# Mutating a minibinder against haloacetate dehalogenase H-1

The starting design was a 71-residue minibinder with three helices and a short strand, modelled against haloacetate dehalogenase H-1 from Pseudomonadota.

Target sequence: MNTISGQGADPVLPATAVQPFPAGFRTQNIPVKGVALYVRTGGEGPAVVLLHGYGETGDMWAPLAAELARDHTVIAPDLRGMGLTSRPEGNYDKKTQGHDIAGMLDALQIDRADLVTHDIGKMVGYAFAVQYPERVTRFVIMDAPLPGIGP

Starting binder: QKYYEKRLAELEKERKKIVKDLGEENAHKVIIIPPEGLKPIDDKDPDERFIEIARKFYREMVKEYLKEKNQ

Computed backbone of the complex, before any changes:
């Protein structure tokens, strides 16, 4: 997975489907208890939340977000303490991060959503689903490809 | 290969744990996309397009990781 934007990347790009976040996505900072979540939203229809892994941000989802936004409301936050989201000194337990997702959905006036999760995003999604099972329509887990890949 | 088989077994155990914690009535909500083009576990979701798009994305993500690590 590519690292942060602004890096001195090689001029040769891979031929894969990695792309910037689609036109029509907007970004906003959503205050939840203790942090301001950096959130990308786009599309219309049933909601899907994309939860990134360790060492990544919501940017990892760009190709998936492009496809899903055709018929879903896609929501891709940076998790607490990562990417452009606030970095508080404490409160990084998964129960708290599960509450972050609930607060985000409340601010967006979204009652229920699918979750698509990878790596540490799986743990956040699990915490959210256990605490708010009625708010989850599907809990989709994508595992890390190999041990030691990424962050 | 052996890595994929071991990982799939671990994911199956993880799925069962999640289902146990959420309750059996929520079992149909928990979907695992395996790392290498394997069919998702318990894939009876009516939104088949959603699952296929997610599977395709995951396959491409794995290809990118392997290129970076196996060059």
């Amino acid at each position: 997975m590519n690292t942060i934007s602004g890096q001195g990347a090689d001029p040769v790009l891979p031929a894969t489907a990695v792309q910037p976040f689609p036109a029509g996505f907007r970004t906003q900072n959503i205050p939840v208890k203790g942090v301001a979540l950096y959130v990308r939203t786009g599309g219309e229809g049933p909601a899907v939340v994309l939860l990134h892994g360790y060492g990544e941000t919501g940017d990892m989802w760009a190709p998936l977000a492009a496809e899903l936004a055709r018929d879903h409301t896609v929501i891709a936050p940076d998790l607490r303490g990562m990417g452009l989201t606030s970095r508080p000194e404490g409160n990084y337990d998964k129960k708290t991060q599960g509450h972050d997702i609930a607060g985000m959905l409340d601010a967006l006036q979204i009652d229920r959503a699918d979750l698509v999760t990878h790596d540490i995003g799986k743990m956040v999604g699990y915490a959210f689903a256990v605490q708010y099972p009625e708010r989850v329509t599907r809990f989709v887990i994508m595992d890390a490809p190999l041990p030691g890949i990424g962050p | 290969q052996k890595y994929y088989e071991k990982r799939l077994a671990e994911l199956e155990k993880e799925r069962k744990k999640i289902v146990k914690d959420l309750g059996e009535e929520n079992a149909h909500k928990v979907i695992i996309i395996p790392p290498e083009g394997l069919k998702p576990i318990d894939d009876k979701d009516p939104d088949e397009r959603f699952i296929e798009i997610a599977r395709k994305f995951y396959r491409e993500m794995v290809k990118e990781y392997l290129k970076e690590k196996n060059q």

The binder's strand paired with the target's F139 and I141 through backbone hydrogen bonds. Its first helix ran past the target's K122, Y126 and D143, while its third laid F50, I53 and F57 against a largely hydrophobic surface including the target's L64, L68, V140 and M142.

All structures and binding effects here came from computation, not experiment. Each step mutated the parent sequence, the best binder so far, and only improvements were carried forward.

## Step 1: Y3E/V30N

Y3E/V30N was evaluated for binding, and the prediction was strongly unfavorable. Binder Y3 had rested on the target's P145, L146 and P147, and V30 had grazed target F139 and I141. The variant could not be placed reliably, perhaps because polar side chains suited these nonpolar surfaces poorly.

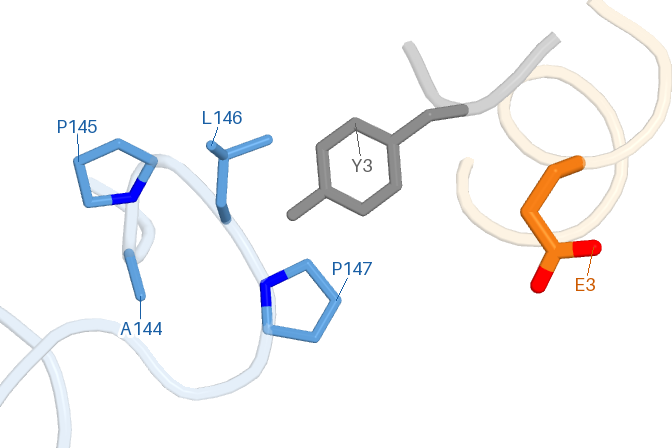
Y3E overlaid on the parent's pose near target P145, L146 and P147, with the old side chain gray, the new one orange and target residues blue. Each close-up shows one of several predicted models, with close polar atoms joined by dashes; the description keeps to bonds found in a majority of the models.

## Step 2: Y3L/L22K

With Y3L/L22K, the binder was predicted to underperform the parent sequence. Again no trustworthy pose emerged. Binder L22 had covered the target's A129 and V130, which offer nothing to balance a lysine's charge, though losing the Y3 ring may also have mattered.

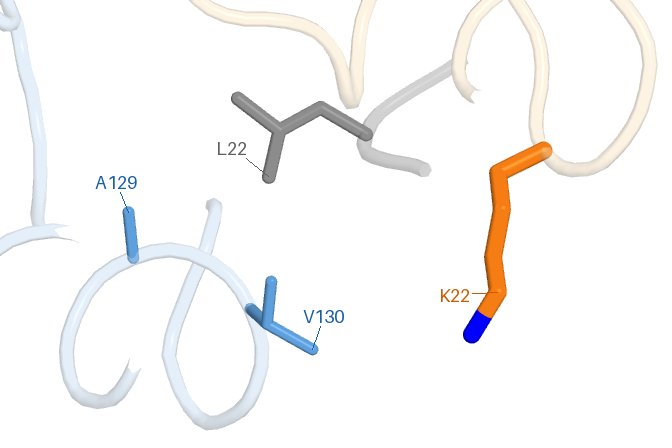
L22K overlaid on the parent's pose beside target A129 and V130.

## Step 3: D47Q/Y58H

According to the model, D47Q/Y58H likely left binding about the same. Binder H58 kept the contact with target M142 and added a hydrogen bond to the backbone of target D143. Binder positions 47 and 45 lost their salt bridges to target R138, but binder E48 formed one. Gains and losses may have cancelled.

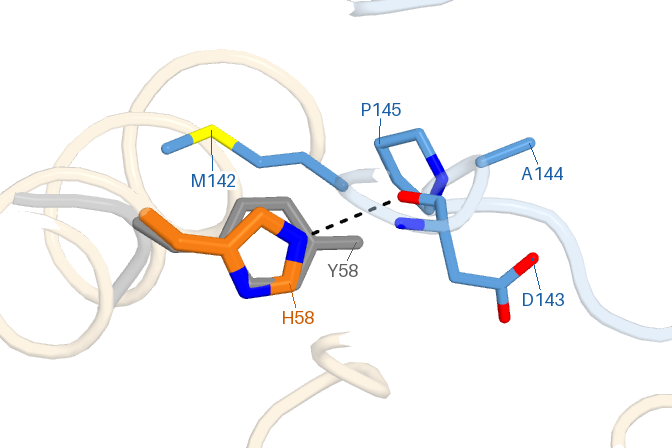
Y58H beside target M142 and D143.

## Step 4: I53L/Y58H

The predicted effect of I53L/Y58H was favorable, and this became the parent sequence. Binder L53 lay against target E67 and L68, as isoleucine had. H58 again bonded to the target's D143 backbone, while binder I33 gained a backbone bond to D143 and P35 settled against it. Retaining D47 may have let these gains count, or leucine may have fitted better.

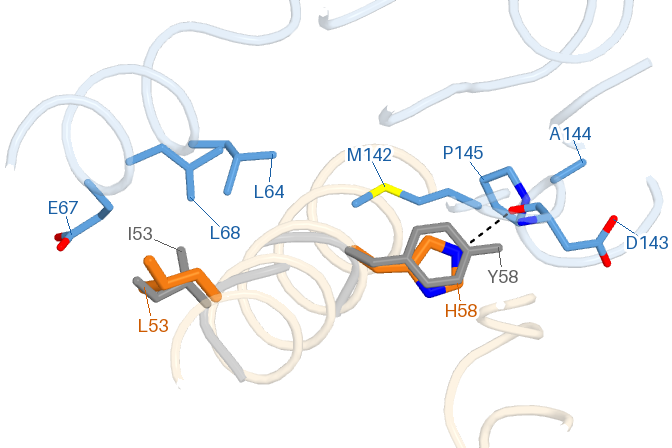
I53L and Y58H near target E67, L68, M142 and D143.

## Step 5: K29N/F57I

K29N/F57I was predicted to fall far below the parent sequence. Binder K29 had hydrogen-bonded to the backbone of target P133, V136 and F139, and F57 had spanned target W61, P63, L64 and M142. The variant had no dependable pose; either shorter side chain could have removed an anchor.

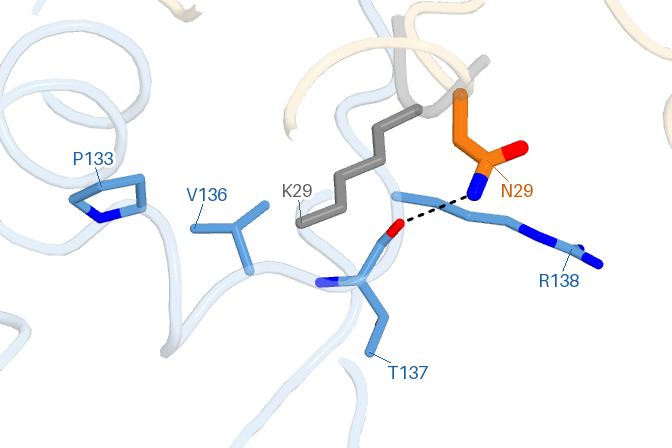
K29N near target P133, V136 and T137.

## Step 6: Y3K/E14D/L53T/A54Q

The model suggested that Y3K/E14D/L53T/A54Q diminished binding. The pose shifted, and binder positions 3, 53 and 54 held no lasting target contact, although D14 kept the salt bridge to target K122. Giving up leucine's nonpolar cover of target E67 and L68 was one plausible cost.

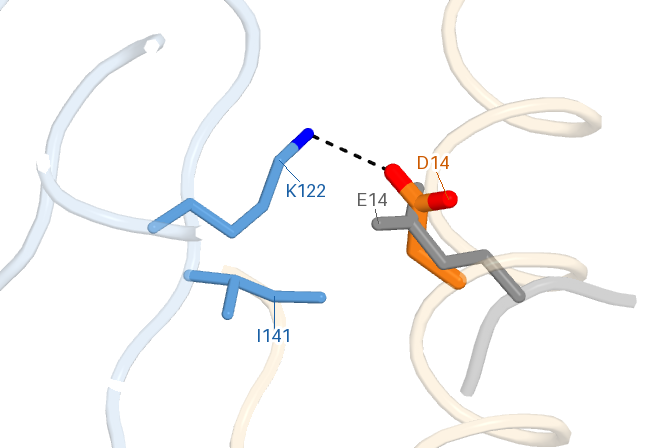
E14D near target K122 and I141.

## Step 7: L11K/D21N/I32Y/R49K

The computed verdict on L11K/D21N/I32Y/R49K was unfavorable. Binder K11 gained a salt bridge to target D143 but approached the like-charged target K122. N21 kept its hydrogen bond to target Y126, and Y32 added one to D143. K49 lost arginine's salt bridge to target D71 and its bond to the target's E67 backbone. The new polar contacts apparently did not cover the costs.

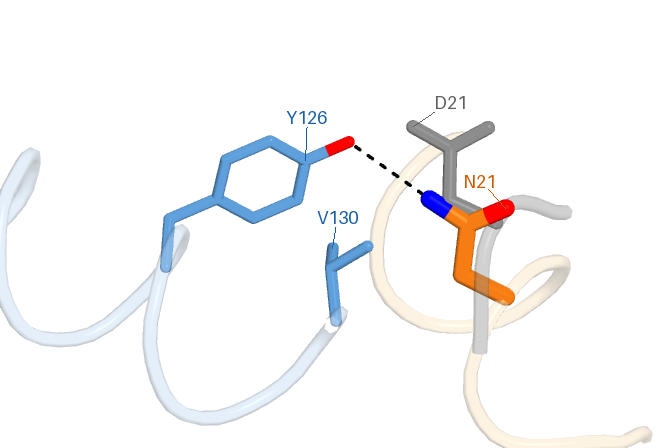
D21N beside target Y126 and V130.

## Step 8: I31V/P35S

I31V/P35S was predicted to outperform the parent sequence and replaced it. Binder V31 preserved the strand pairing but no longer leaned on target R138. S35 traded proline's contact with target D143 for a hydrogen bond to the target's A144 backbone and contact with P145. Serine can donate hydrogen bonds where proline cannot, a possible source of the gain.

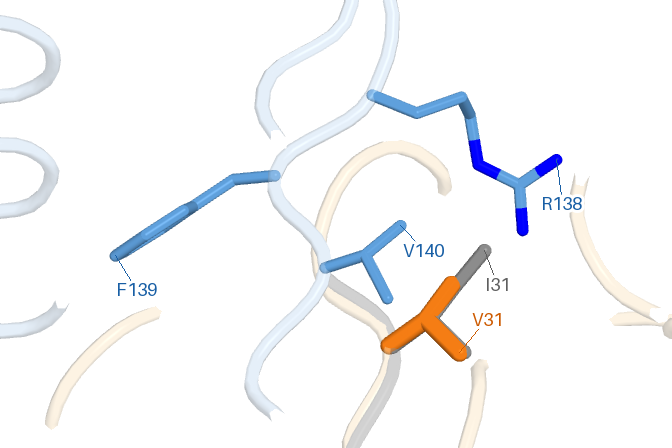
I31V beside target R138, F139 and V140.

## Step 9: R7K/E14Q

By the model's account, R7K/E14Q had little effect on binding. Binder K7 preserved the salt bridge to target D143, while Q14 gave up the one to target K122, suggesting that this second ion pair was dispensable.

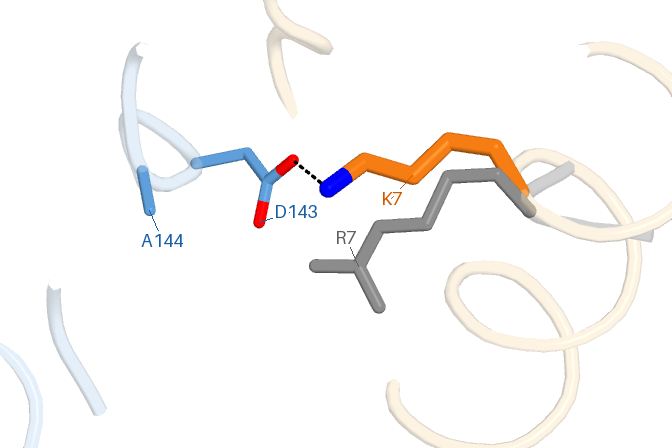
R7K near target D143 and A144.

## Step 10: Q1N/V31I/L38E/K69L

Q1N/V31I/L38E/K69L received a favorable prediction and was carried forward. Restoring binder I31 recovered the contact with target R138, while the other mutated positions stayed off the interface. Because both directions of the swap at 31 accompanied improvements, the contacts did not establish what helped.

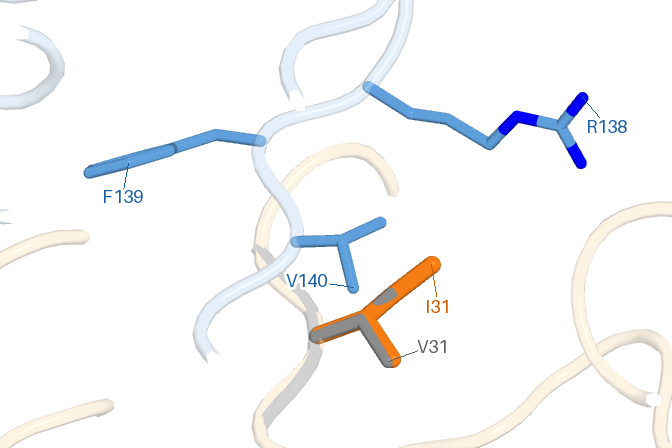
V31I beside target R138, F139 and V140.

## Step 11: Y3M/E14Q/K17W/Y65L

With Y3M/E14Q/K17W/Y65L, the binder was expected to perform like the parent sequence. Binder Y3 had by then no stable target contact, and neither M3 nor W17 made one. Q14 hydrogen-bonded to target K122 in place of the salt bridge. L65 still touched target P145 but lost tyrosine's bond to target E56, apparently at little cost.

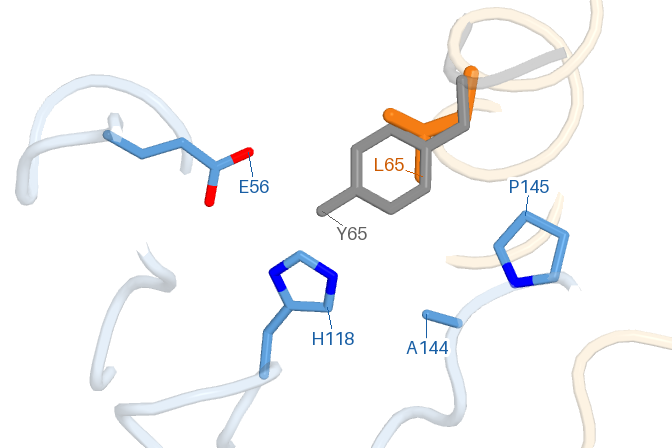
Y65L near target E56 and P145.

## Step 12: E36S/M61F

The model indicated that E36S/M61F enhanced binding, making this the parent sequence. Binder F61 kept methionine's contact with target H118 and also reached target M60, while position 36 stayed clear of the target. The broad ring plausibly covered more surface, though it was not tested alone.

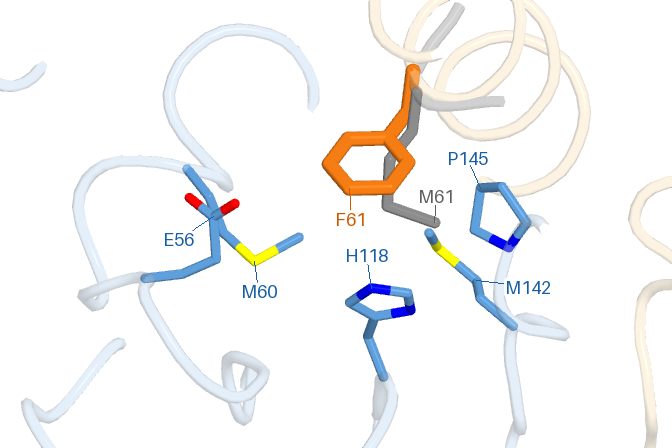
M61F beside target M60 and H118.

## Step 13: R49W/L53E

The prediction for R49W/L53E was strongly unfavorable. The pose moved: binder W49 lost the links to target E67 and D71, and E53 left target E67 and L68, only brushing target P145. Removing a positive charge and adding a negative one beside this acidic patch probably disfavored the original placement.

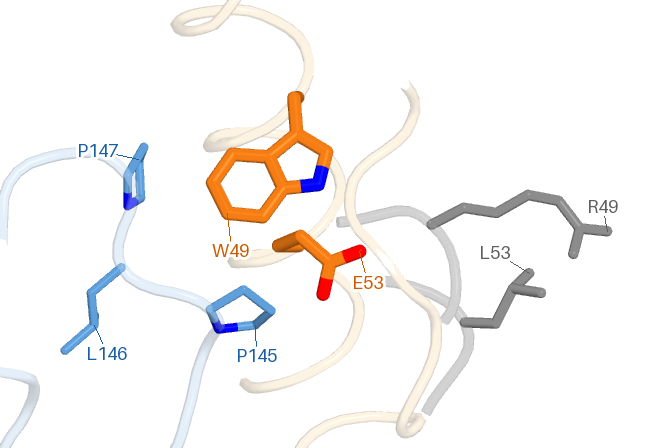
R49W/L53E, with the parent overlaid on the new pose, near target P145, L146 and P147.

## Step 14: H58Y/L66E

H58Y/L66E was predicted to underperform the parent sequence by a wide margin. Yet binder Y58 kept the bond to the target's D143 backbone and added contact with target H118, while E66 lost only a glancing contact with target I149. These changes did not explain so large a drop.

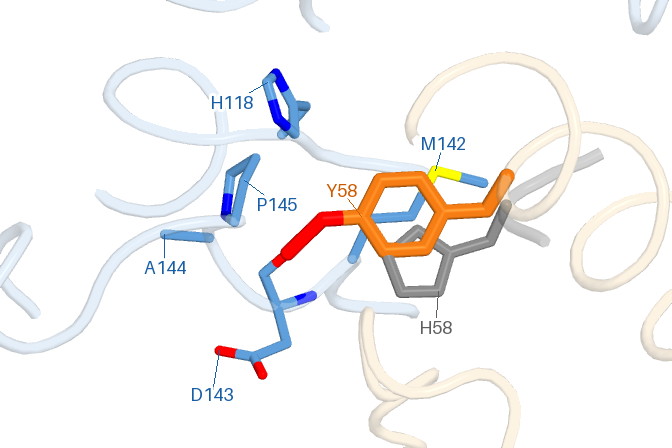
H58Y near target H118, M142 and D143.

## Step 15: K29R/S35D

In the model, K29R/S35D likely weakened binding. Binder R29 lost the bonds to the target's P133 and V136 backbone and lay against the positive target R138. Binder S35, which in this parent hydrogen-bonded to target D143, became an aspartate facing that same acid. Either repulsion could have contributed.

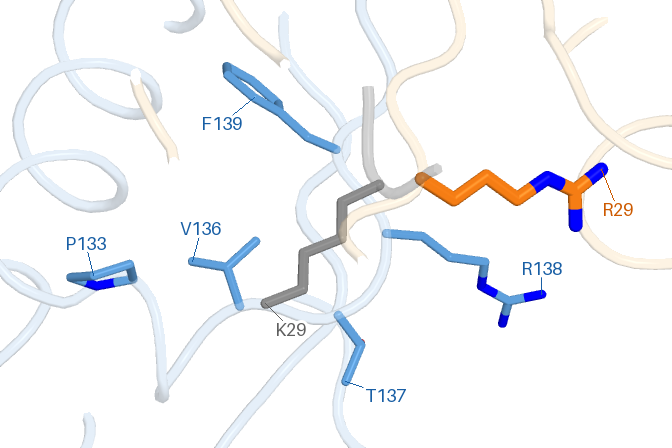
K29R near target P133, V136 and R138.

## Step 16: I31L/S35D

The computed effect of I31L/S35D was strongly unfavorable. Binder D35 again sat near target D143, reinforcing the suspicion of charge repulsion. L31 retained the strand pairing but lost contact with target V140, which both isoleucine and valine had made. Those β-branched residues also tend to suit strands better.

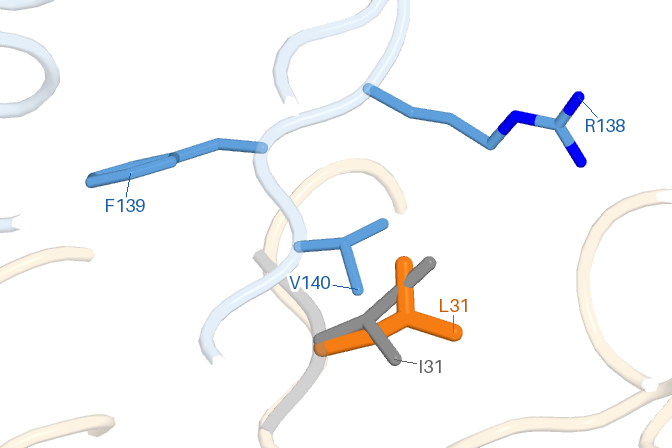
I31L beside target R138, F139 and V140.

## Step 17: F57Y/F61Y

F57Y/F61Y was predicted to perform much like the parent sequence. Both binder rings kept their contacts, and Y57 bonded to the target's M60 backbone while Y61 bonded to target E56 and H118. The new bonds may only have repaid the cost of taking the hydroxyls out of water.

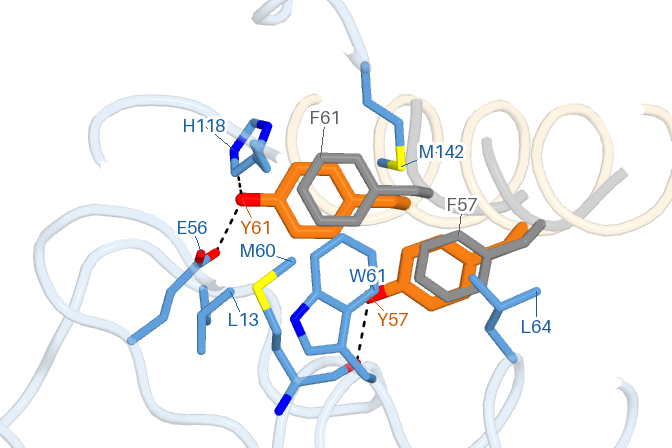
F57Y and F61Y near target E56, M60, W61, L64 and H118.

## Step 18: I32F/I51V

The model pointed to weaker binding with I32F/I51V. Binder F32 still rested on target I141, and position 51 exchanged a faint contact with target V140 for one with R138. The contacts offered no clear explanation.

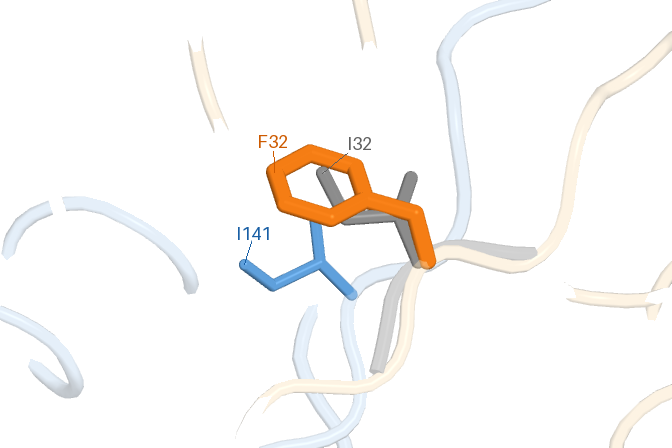
I32F beside target I141.

## Step 19: D21Q/F50V/I51W/F61S

D21Q/F50V/I51W/F61S drew a strongly unfavorable prediction. Binder V50 no longer reached target D114, V116, R138 or V140, although W51 touched V140. S61 left target M60 and H118, and Q21 lost the hydrogen bond to target Y126. Removing two large rings probably left the interface poorly filled.

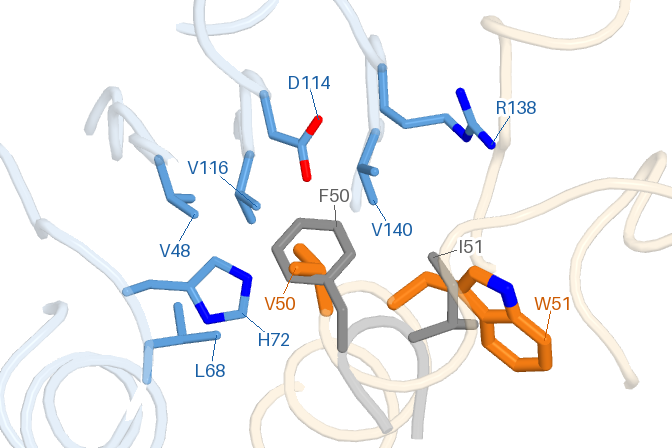
F50V and I51W near target V48, L68, V116, R138 and V140.

## The final design

The best design came from step 12 and carried Q1N/P35S/E36S/L38E/I53L/Y58H/M61F/K69L. It had a confidently modelled interface and was predicted to bind far better than the start.

Final binder: NKYYEKRLAELEKERKKIVKDLGEENAHKVIIIPSSGEKPIDDKDPDERFIELARKFHREFVKEYLKELNQ

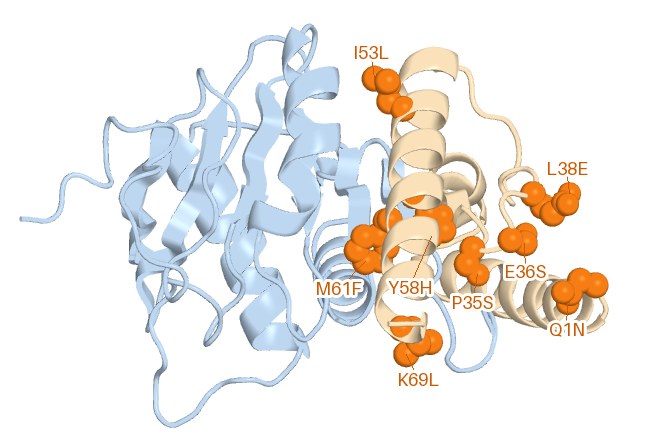
The final complex, with the target pale blue, the binder pale orange and side chains that differ from the start as orange spheres.

## What this target wants from a binder

Since mutations always came in groups, these preferences are inferences. The predictions favored a binder strand at 31–33 paired with target F139, I141 and D143, with isoleucine or valine at 31 and K29 bonding to the neighboring target backbone. They also favored large nonpolar side chains along the third helix: F50 over target V48, L68 and V140, L53 against target E67 and L68, and aromatic rings at 57 and 61 around target M60. On the first helix, the favored designs kept L22 against target A129 and V130.

Among polar contacts, the predictions favored binder S35 and H58 beside target D143, a positive residue at 7 facing that acid, and R49 near target E67 and D71. Binder positions 14 and 65 appeared more tolerant.

The predictions argued against an acid at binder position 35, polar or charged replacements at 22 and 53, and shrinking the rings at 50, 57 and 61. Extra hydrogen bonds alone did not guarantee better predicted binding.